Side-chain replacements in a minibinder directed at SarX

The target is the HTH-type transcriptional regulator SarX from Staphylococcus aureus.

Target sequence: MNTEKLETLLGFYKQYKALSEYIDKKYKLSLNDLAVLDLTMKHCKDEKVLMQSFLKTAMDELDLSRTKLLVSIRRLIEKERLSKVRSSKDERTIY

Starting minibinder sequence: MSEEEIQRELEEILREIKEVDLLSANATEEERRKFAYSPEEALQIITQSIRRLLRFMKRHPGLPEVENLRAAFRYMLVNRIALELYIASLNN

Every structure and effect on binding below is computed rather than measured, reflecting how a predictive model judges the interface.

1. The starting design is the initial running best. Its Leu14, in helix 1, rests against target Leu9 and Phe12, and its Ala71, in helix 4, against target Tyr13 and Tyr16. Introduce p.Leu14Asn/p.Ala71Ile and the prediction is a steep decline in binding. The model cannot place this variant reliably, and it is discarded. Asparagine probably brings an unsatisfied amide to a hydrophobic surface, while isoleucine, branched close to the backbone, may fit poorly beside the tyrosines.

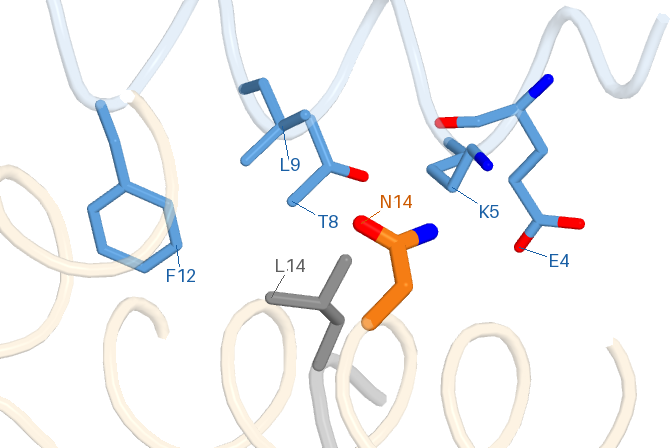
Binder p.Leu14Asn near target Leu9 and Phe12, with the old side chain gray, the new one orange and target residues blue. These views use one predicted model apiece and draw its polar contacts as dashes; only those that persist from model to model count as bonds in the text.

2. The replacements p.Tyr75Asn/p.Glu84Gly/p.Leu85Phe all fall in helix 4. Tyr75 lies against target Phe12, Gln15, Tyr16 and Leu19 and hydrogen-bonds to Gln15. Glu84 forms a salt bridge with target Lys42, close to the like-charged Asp38, and Leu85 has no lasting contact. Here predicted binding worsens greatly. No dependable complex emerges, and the running best stands. Asparagine presumably covers too little of the nonpolar surface, and glycine both removes the salt bridge and tends to destabilize helices.

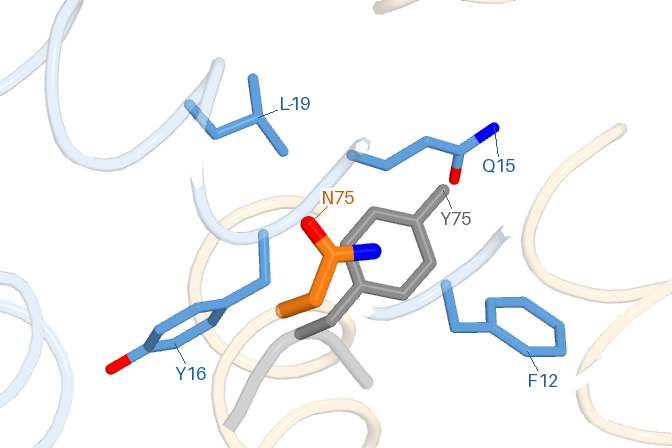
Binder p.Tyr75Asn with target Phe12, Gln15, Tyr16 and Leu19.

3. The variant p.Ser24His/p.Ala71Tyr alters a loop serine that hydrogen-bonds to target Gln15 and the alanine facing target Tyr13 and Tyr16. In silico, its affinity improves over the running best, and both replacements are carried forward. His24 makes no persistent contact, whereas Tyr71 meets the same tyrosines as the alanine did. A broad ring probably covers them more fully than a methyl group, although its effect is not isolated.

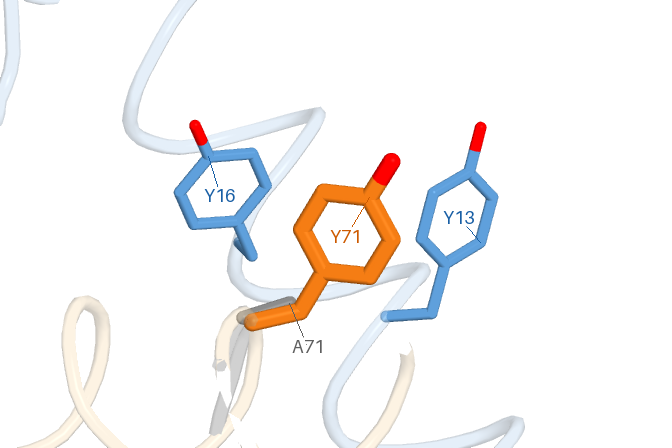
Binder p.Ala71Tyr with target Tyr13 and Tyr16.

4. In the running best, Leu14 touches target Lys5, Thr8, Leu9 and Phe12; Glu65, in helix 4, touches target Met1 and Leu9; and Tyr75 spans target Phe12, Gln15, Tyr16 and Leu19. From what the model says, p.Leu14Phe/p.Glu65Arg/p.Tyr75Phe likely diminishes binding severely. Its position on the target is uncertain, and it is dropped. A rigid ring may crowd position 14, and the charge reversal at 65 may also matter. The decline cannot be assigned to the missing Tyr75 hydroxyl.

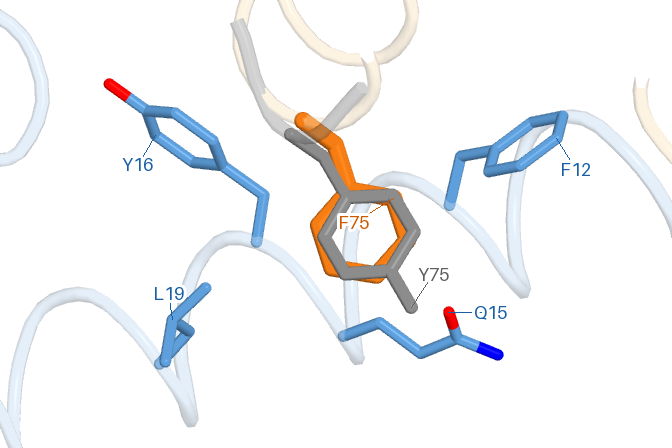
Binder p.Tyr75Phe with target Phe12, Gln15, Tyr16 and Leu19.

5. Lys58, in binder helix 3, hydrogen-bonds to the backbone of target Asp60. Arg74, in helix 4, lies along target Tyr16 and Leu64 and hydrogen-bonds to Asn32 and the backbone of Leu62 and Asp63. Introduce p.Lys58His/p.Arg74Gly and what follows is a large predicted loss of binding. The variant yields no credible complex and is not retained. Glycine can reproduce none of the arginine's side-chain interactions, making it the likelier cause, though the shorter histidine may also miss its partner.

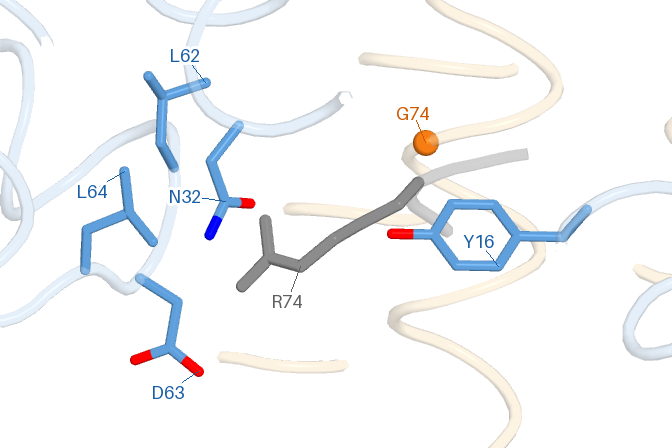
Binder p.Arg74Gly with target Tyr16, Asn32, Leu62, Asp63 and Leu64.

6. Next comes p.Leu14Asn/p.Glu65Pro/p.Glu84Gln. Binder Leu14 and Glu65 both adjoin target Leu9, and Glu84 pairs with target Lys42. The computed consequence is that binding worsens sharply. With no reliable arrangement of the chains, the running best is unchanged. Each replacement is a plausible liability: asparagine is polar, proline lacks a backbone hydrogen-bond donor and can disturb a helix, and glutamine has no charge to offer the lysine.

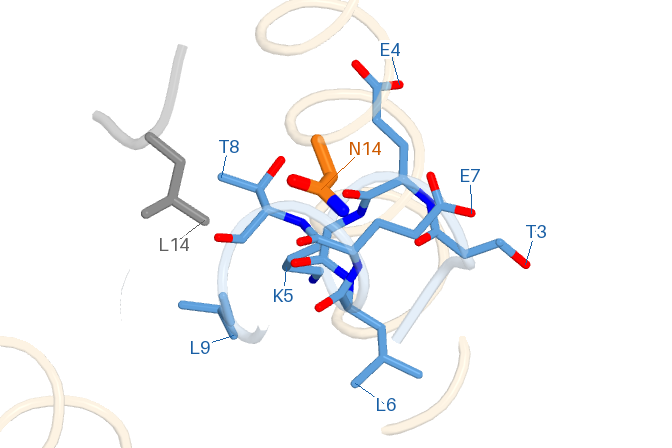
Binder p.Leu14Asn near target Lys5, Thr8 and Leu9, with the variant overlaid on the earlier design's pose.

7. The pair p.Leu14Ile/p.Leu22Lys lies in helix 1, where Leu14 meets target Lys5, Thr8, Leu9 and Phe12 and Leu22 has no regular partner. In silico, this variant's affinity surpasses that of the running best, which it succeeds. Ile14 keeps Lys5, Thr8 and Leu9 but not Phe12, and Lys22 stays clear of the target. Binder Lys18 gains a salt bridge with target Glu4 and a contact with Thr8. Isoleucine preserves leucine's size and hydrophobicity, so the benefit may come from a subtle repositioning of the helix.

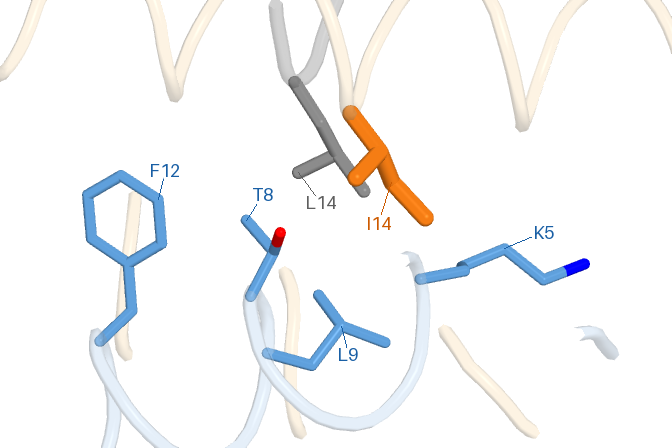
Binder p.Leu14Ile with target Lys5, Thr8, Leu9 and Phe12.

8. In helix 1, Glu11 only grazes target Lys5 and Ile17 rests on target Phe12; in helix 4, Leu85 has no consistent contact. According to the model, p.Glu11Asp/p.Ile17Val/p.Leu85Ala likely enhances binding, and all three replacements are kept. Asp11 forms a salt bridge with Lys5, Val17 retains Phe12, and Ala85 remains unengaged. Binder Asn68 gains a hydrogen bond to the backbone of target Leu9. The new polar interactions may outweigh what is lost: the contacts of binder Asp21 and Tyr75 with target Phe12 and Leu19, respectively, and the salt bridge from binder Lys58 to target Asp60.

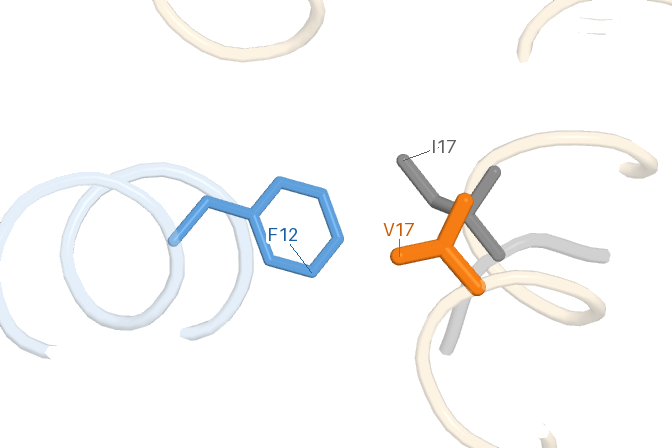
Binder p.Ile17Val with target Phe12.

9. Along helix 4, Asn68 touches target Leu9 and bonds to its backbone, Ile81 lies against target Asp38, and Glu84 pairs with target Lys42. Introduce p.Asn68Glu/p.Ile81Phe/p.Glu84Gln and the expected result is a steep decline in binding, so the variant is rejected. Glu68 still touches Leu9 but loses the hydrogen bond, probably because a carboxylate cannot donate one. Gln84 merely brushes Asp38 and Lys42. Phe81 extends to target Met41, binder Leu77 meets target Ala35, and binder Lys58 and Arg80 form salt bridges with target Asp60 and Asp38, apparently without compensating.

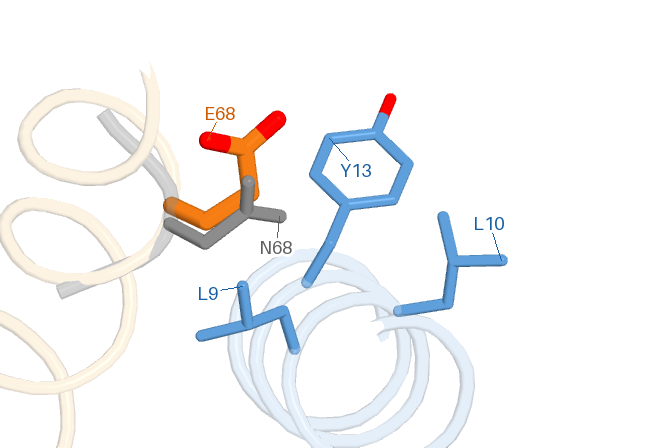
Binder p.Asn68Glu with target Leu9, Leu10 and Tyr13.

10. It is p.Asp21Leu/p.Tyr71Trp/p.Tyr75Met that follows. Asp21, in helix 1, skims target Phe12 and Gln15; Tyr71 meets target Tyr13 and Tyr16; and Tyr75 covers target Phe12, Gln15 and Tyr16, hydrogen-bonding to Gln15. Predicted binding holds about level, and the running best remains. Leu21 settles against Phe12, and Trp71 keeps both tyrosines. Met75 loses the hydrogen bond but keeps the other contacts and adds Leu19, while binder Ile81 reaches target Leu34. In this combination, nonpolar coverage seems able to substitute for the bond to Gln15.

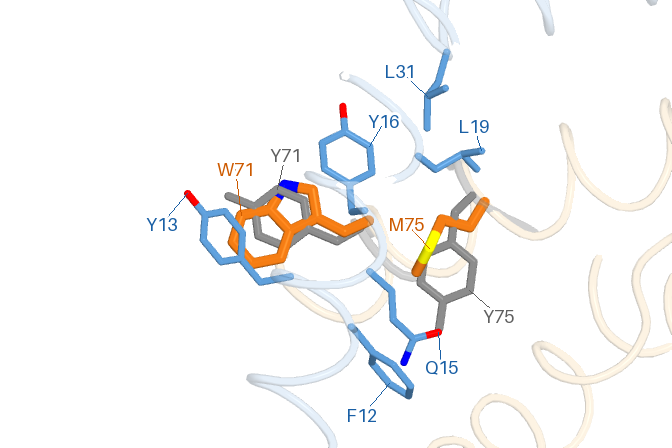
Binder p.Tyr75Met and p.Tyr71Trp with target Phe12, Tyr13, Gln15, Tyr16 and Leu19.

11. The variant p.Leu10Trp/p.Tyr71Ile changes a helix 1 leucine in marginal contact with target Lys5 and the ring beside target Tyr13 and Tyr16. In silico, its affinity falls far below that of the running best. The model finds no convincing placement, and neither replacement is kept. As in variant 1, isoleucine may be the wrong shape for position 71, although the bulky tryptophan could equally disrupt helix 1.

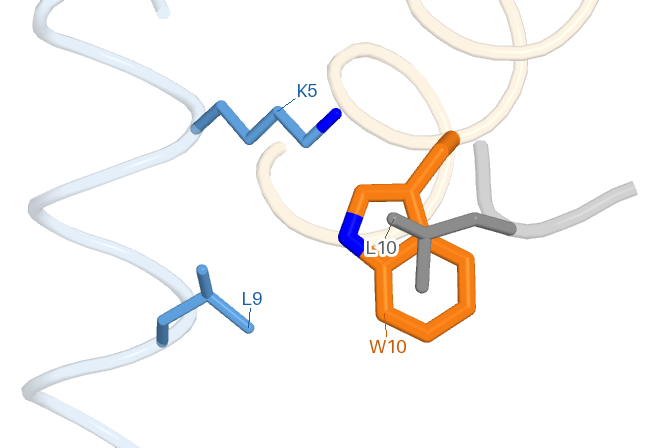
Binder p.Leu10Trp near target Lys5 and Leu9, with the variant overlaid on the earlier design's pose.

12. In helix 4, Ala72 sits against target Phe12, Ile81 against target Asp38, and Glu84 opposite target Lys42. From what the model says, p.Ala72Tyr/p.Ile81Arg/p.Glu84Met likely diminishes binding greatly. The complex is poorly defined, and the variant is set aside. Tyrosine may not fit where a methyl group meets Phe12, and methionine forfeits the salt bridge. Any attraction between Arg81 and Asp38 appears insufficient.

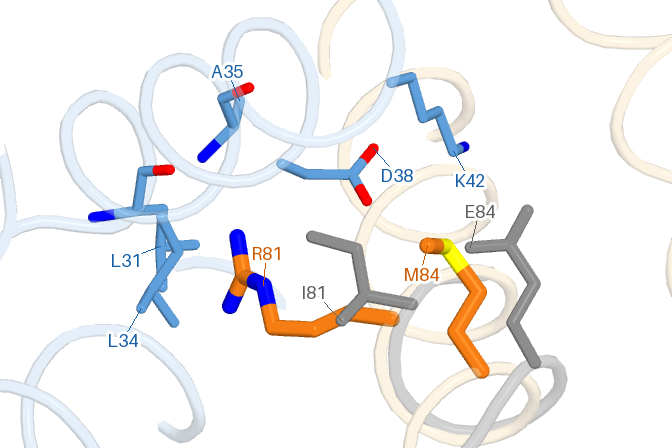
Binder p.Ile81Arg and p.Glu84Met near target Asp38 and Lys42, with the variant overlaid on the earlier design's pose.

13. In the running best, Ile14 contacts target Lys5, Thr8, Leu9 and Phe12, Lys18 contacts target Thr8, and Tyr71 contacts target Tyr13 and Tyr16. Introduce p.Ile14Asn/p.Lys18Arg/p.Tyr71Val and the model returns a large decline in binding. No trustworthy complex forms, so nothing is carried forward. Arginine conserves the charge at 18, and suspicion falls more on the polar residue at 14 and the short, branched one at 71, both echoing earlier declines.

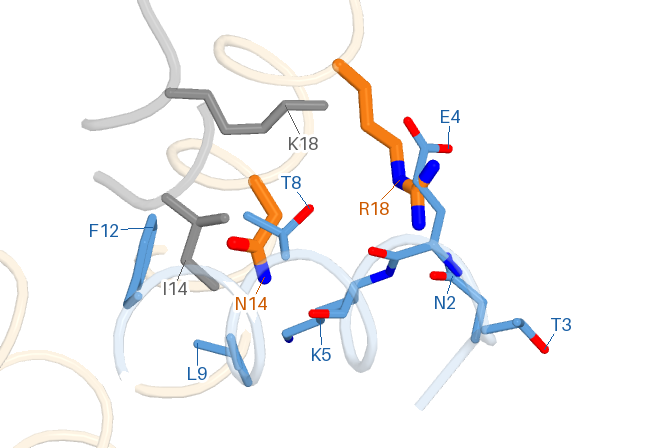
Binder p.Ile14Asn and p.Lys18Arg near target Lys5, Thr8, Leu9 and Phe12, with the variant overlaid on the earlier design's pose.

14. With p.Tyr75His/p.Glu84Asp, the residues replaced are the tyrosine over target Phe12, Gln15 and Tyr16 and the glutamate paired with target Lys42. Binding is predicted to worsen considerably. The variant cannot be positioned with any certainty and is dropped. Histidine is more polar than tyrosine or methionine and may suit this surface less well. Aspartate keeps the charge but may fall short of Lys42 while still feeling repulsion from target Asp38.

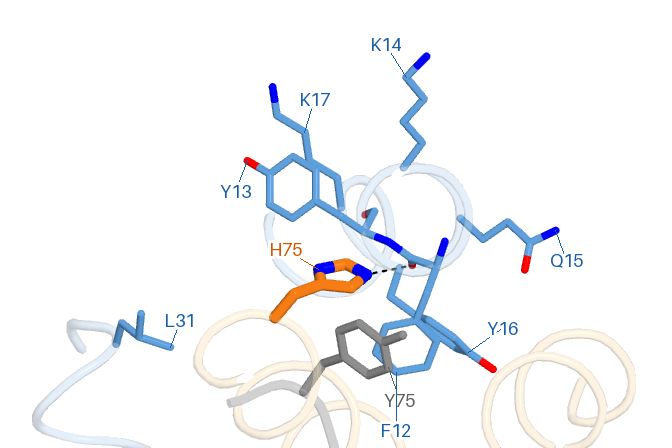
Binder p.Tyr75His with target Phe12, Gln15 and Tyr16.

15. The pair p.Asn68Tyr/p.Ile81His replaces the asparagine bonded to the backbone of target Leu9 and the isoleucine beside target Asp38. In silico, affinity declines steeply relative to the running best, which is retained. No dependable structure is available to explain this. As in variant 9, a larger residue displaces the compact amide at 68 and a ring occupies 81, so either site may be sterically restricted.

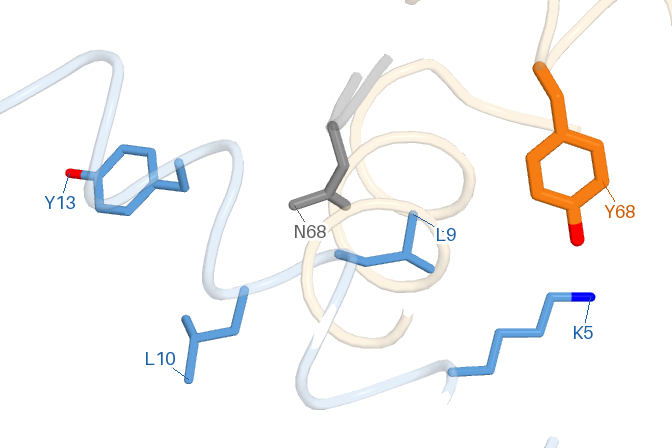
Binder p.Asn68Tyr near target Leu9, Leu10 and Tyr13, with the variant overlaid on the earlier design's pose.

16. In helix 1, Gln7 hydrogen-bonds to target Lys5, and Ile14 nestles among target Lys5, Thr8, Leu9 and Phe12. By the model's account, p.Gln7Lys/p.Ile14Trp likely weakens binding severely. The binder has no well-defined position, and the variant is discarded. Lysine would set a positive charge against Lys5, and tryptophan, like phenylalanine in variant 4, is probably too bulky for position 14.

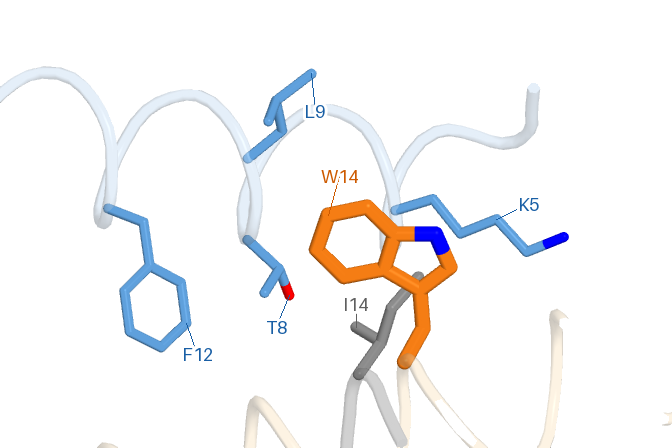
Binder p.Ile14Trp with target Lys5, Thr8, Leu9 and Phe12.

17. Leu54, in binder helix 3, rests against target Glu61 and Asp63, and Arg70, in helix 4, forms a salt bridge with that same Asp63. Introduce p.Leu54Met/p.Arg70Ala and the prediction is a large drop in binding, leaving the running best in place. Met54 only brushes Glu61, Ala70 has no stable contact, and binder Lys58 loses its bond to the backbone of target Asp60. Binder Ile81 gains target Leu34, but this presumably cannot offset the loosened hold on the acidic stretch.

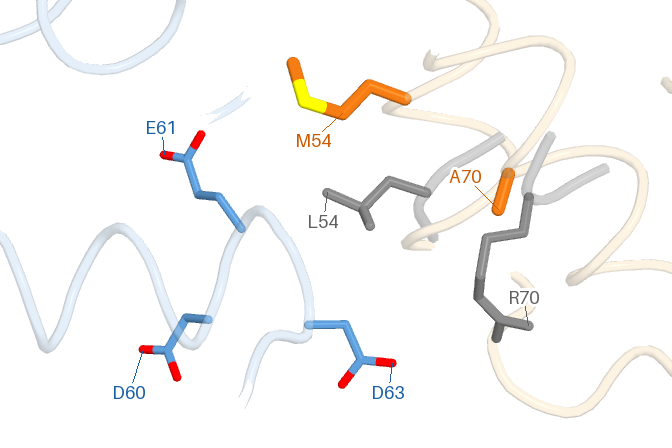
Binder p.Leu54Met and p.Arg70Ala with target Asp60, Glu61 and Asp63.

The best design overall is variant 8, which carries p.Glu11Asp/p.Leu14Ile/p.Ile17Val/p.Leu22Lys/p.Ser24His/p.Ala71Tyr/p.Leu85Ala. Its interface is modelled with confidence, and its predicted binding is far better than that of the starting design.

Final sequence: MSEEEIQRELDEIIREVKEVDKLHANATEEERRKFAYSPEEALQIITQSIRRLLRFMKRHPGLPEVENLRYAFRYMLVNRIALEAYIASLNN

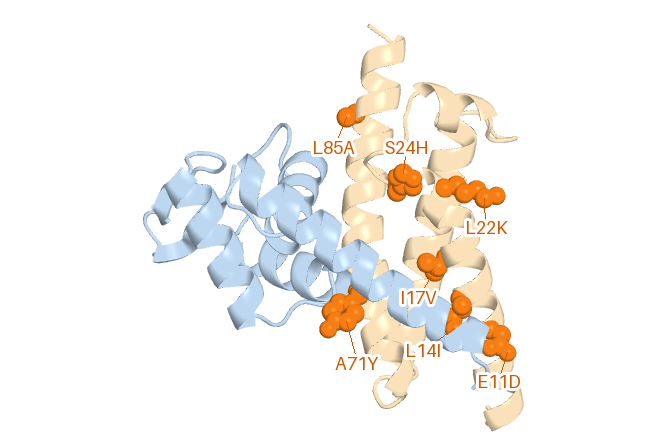
The final complex, with the target pale blue, the binder pale orange and side chains that differ from the start as orange spheres.

Because replacements always came in groups, preferences at single positions remain inferences. Against the target surface formed by Leu9, Phe12, Tyr13 and Tyr16, the predictions favor a medium aliphatic residue at binder position 14, valine or isoleucine at 17, a large aromatic at 71, a small residue at 72, and tyrosine at 75, where methionine also appears tolerated.

Around this core, they favor complementary polar groups on the binder: Gln7 and Asp11 for target Lys5, Asn68 for the backbone of target Leu9, and Glu84 for target Lys42, with Ile81 beside target Asp38. Binder Leu54, Lys58, Arg70 and Arg74 together hold the target from Asp60 to Leu64, and Arg74 also links it to target Tyr16 and Asn32.

The predictions disfavor asparagine or aromatic rings at binder position 14, isoleucine or valine at 71, small polar residues at 75, larger side chains at 68, 72 and 81, and the loss of Arg70, Arg74 or Glu84.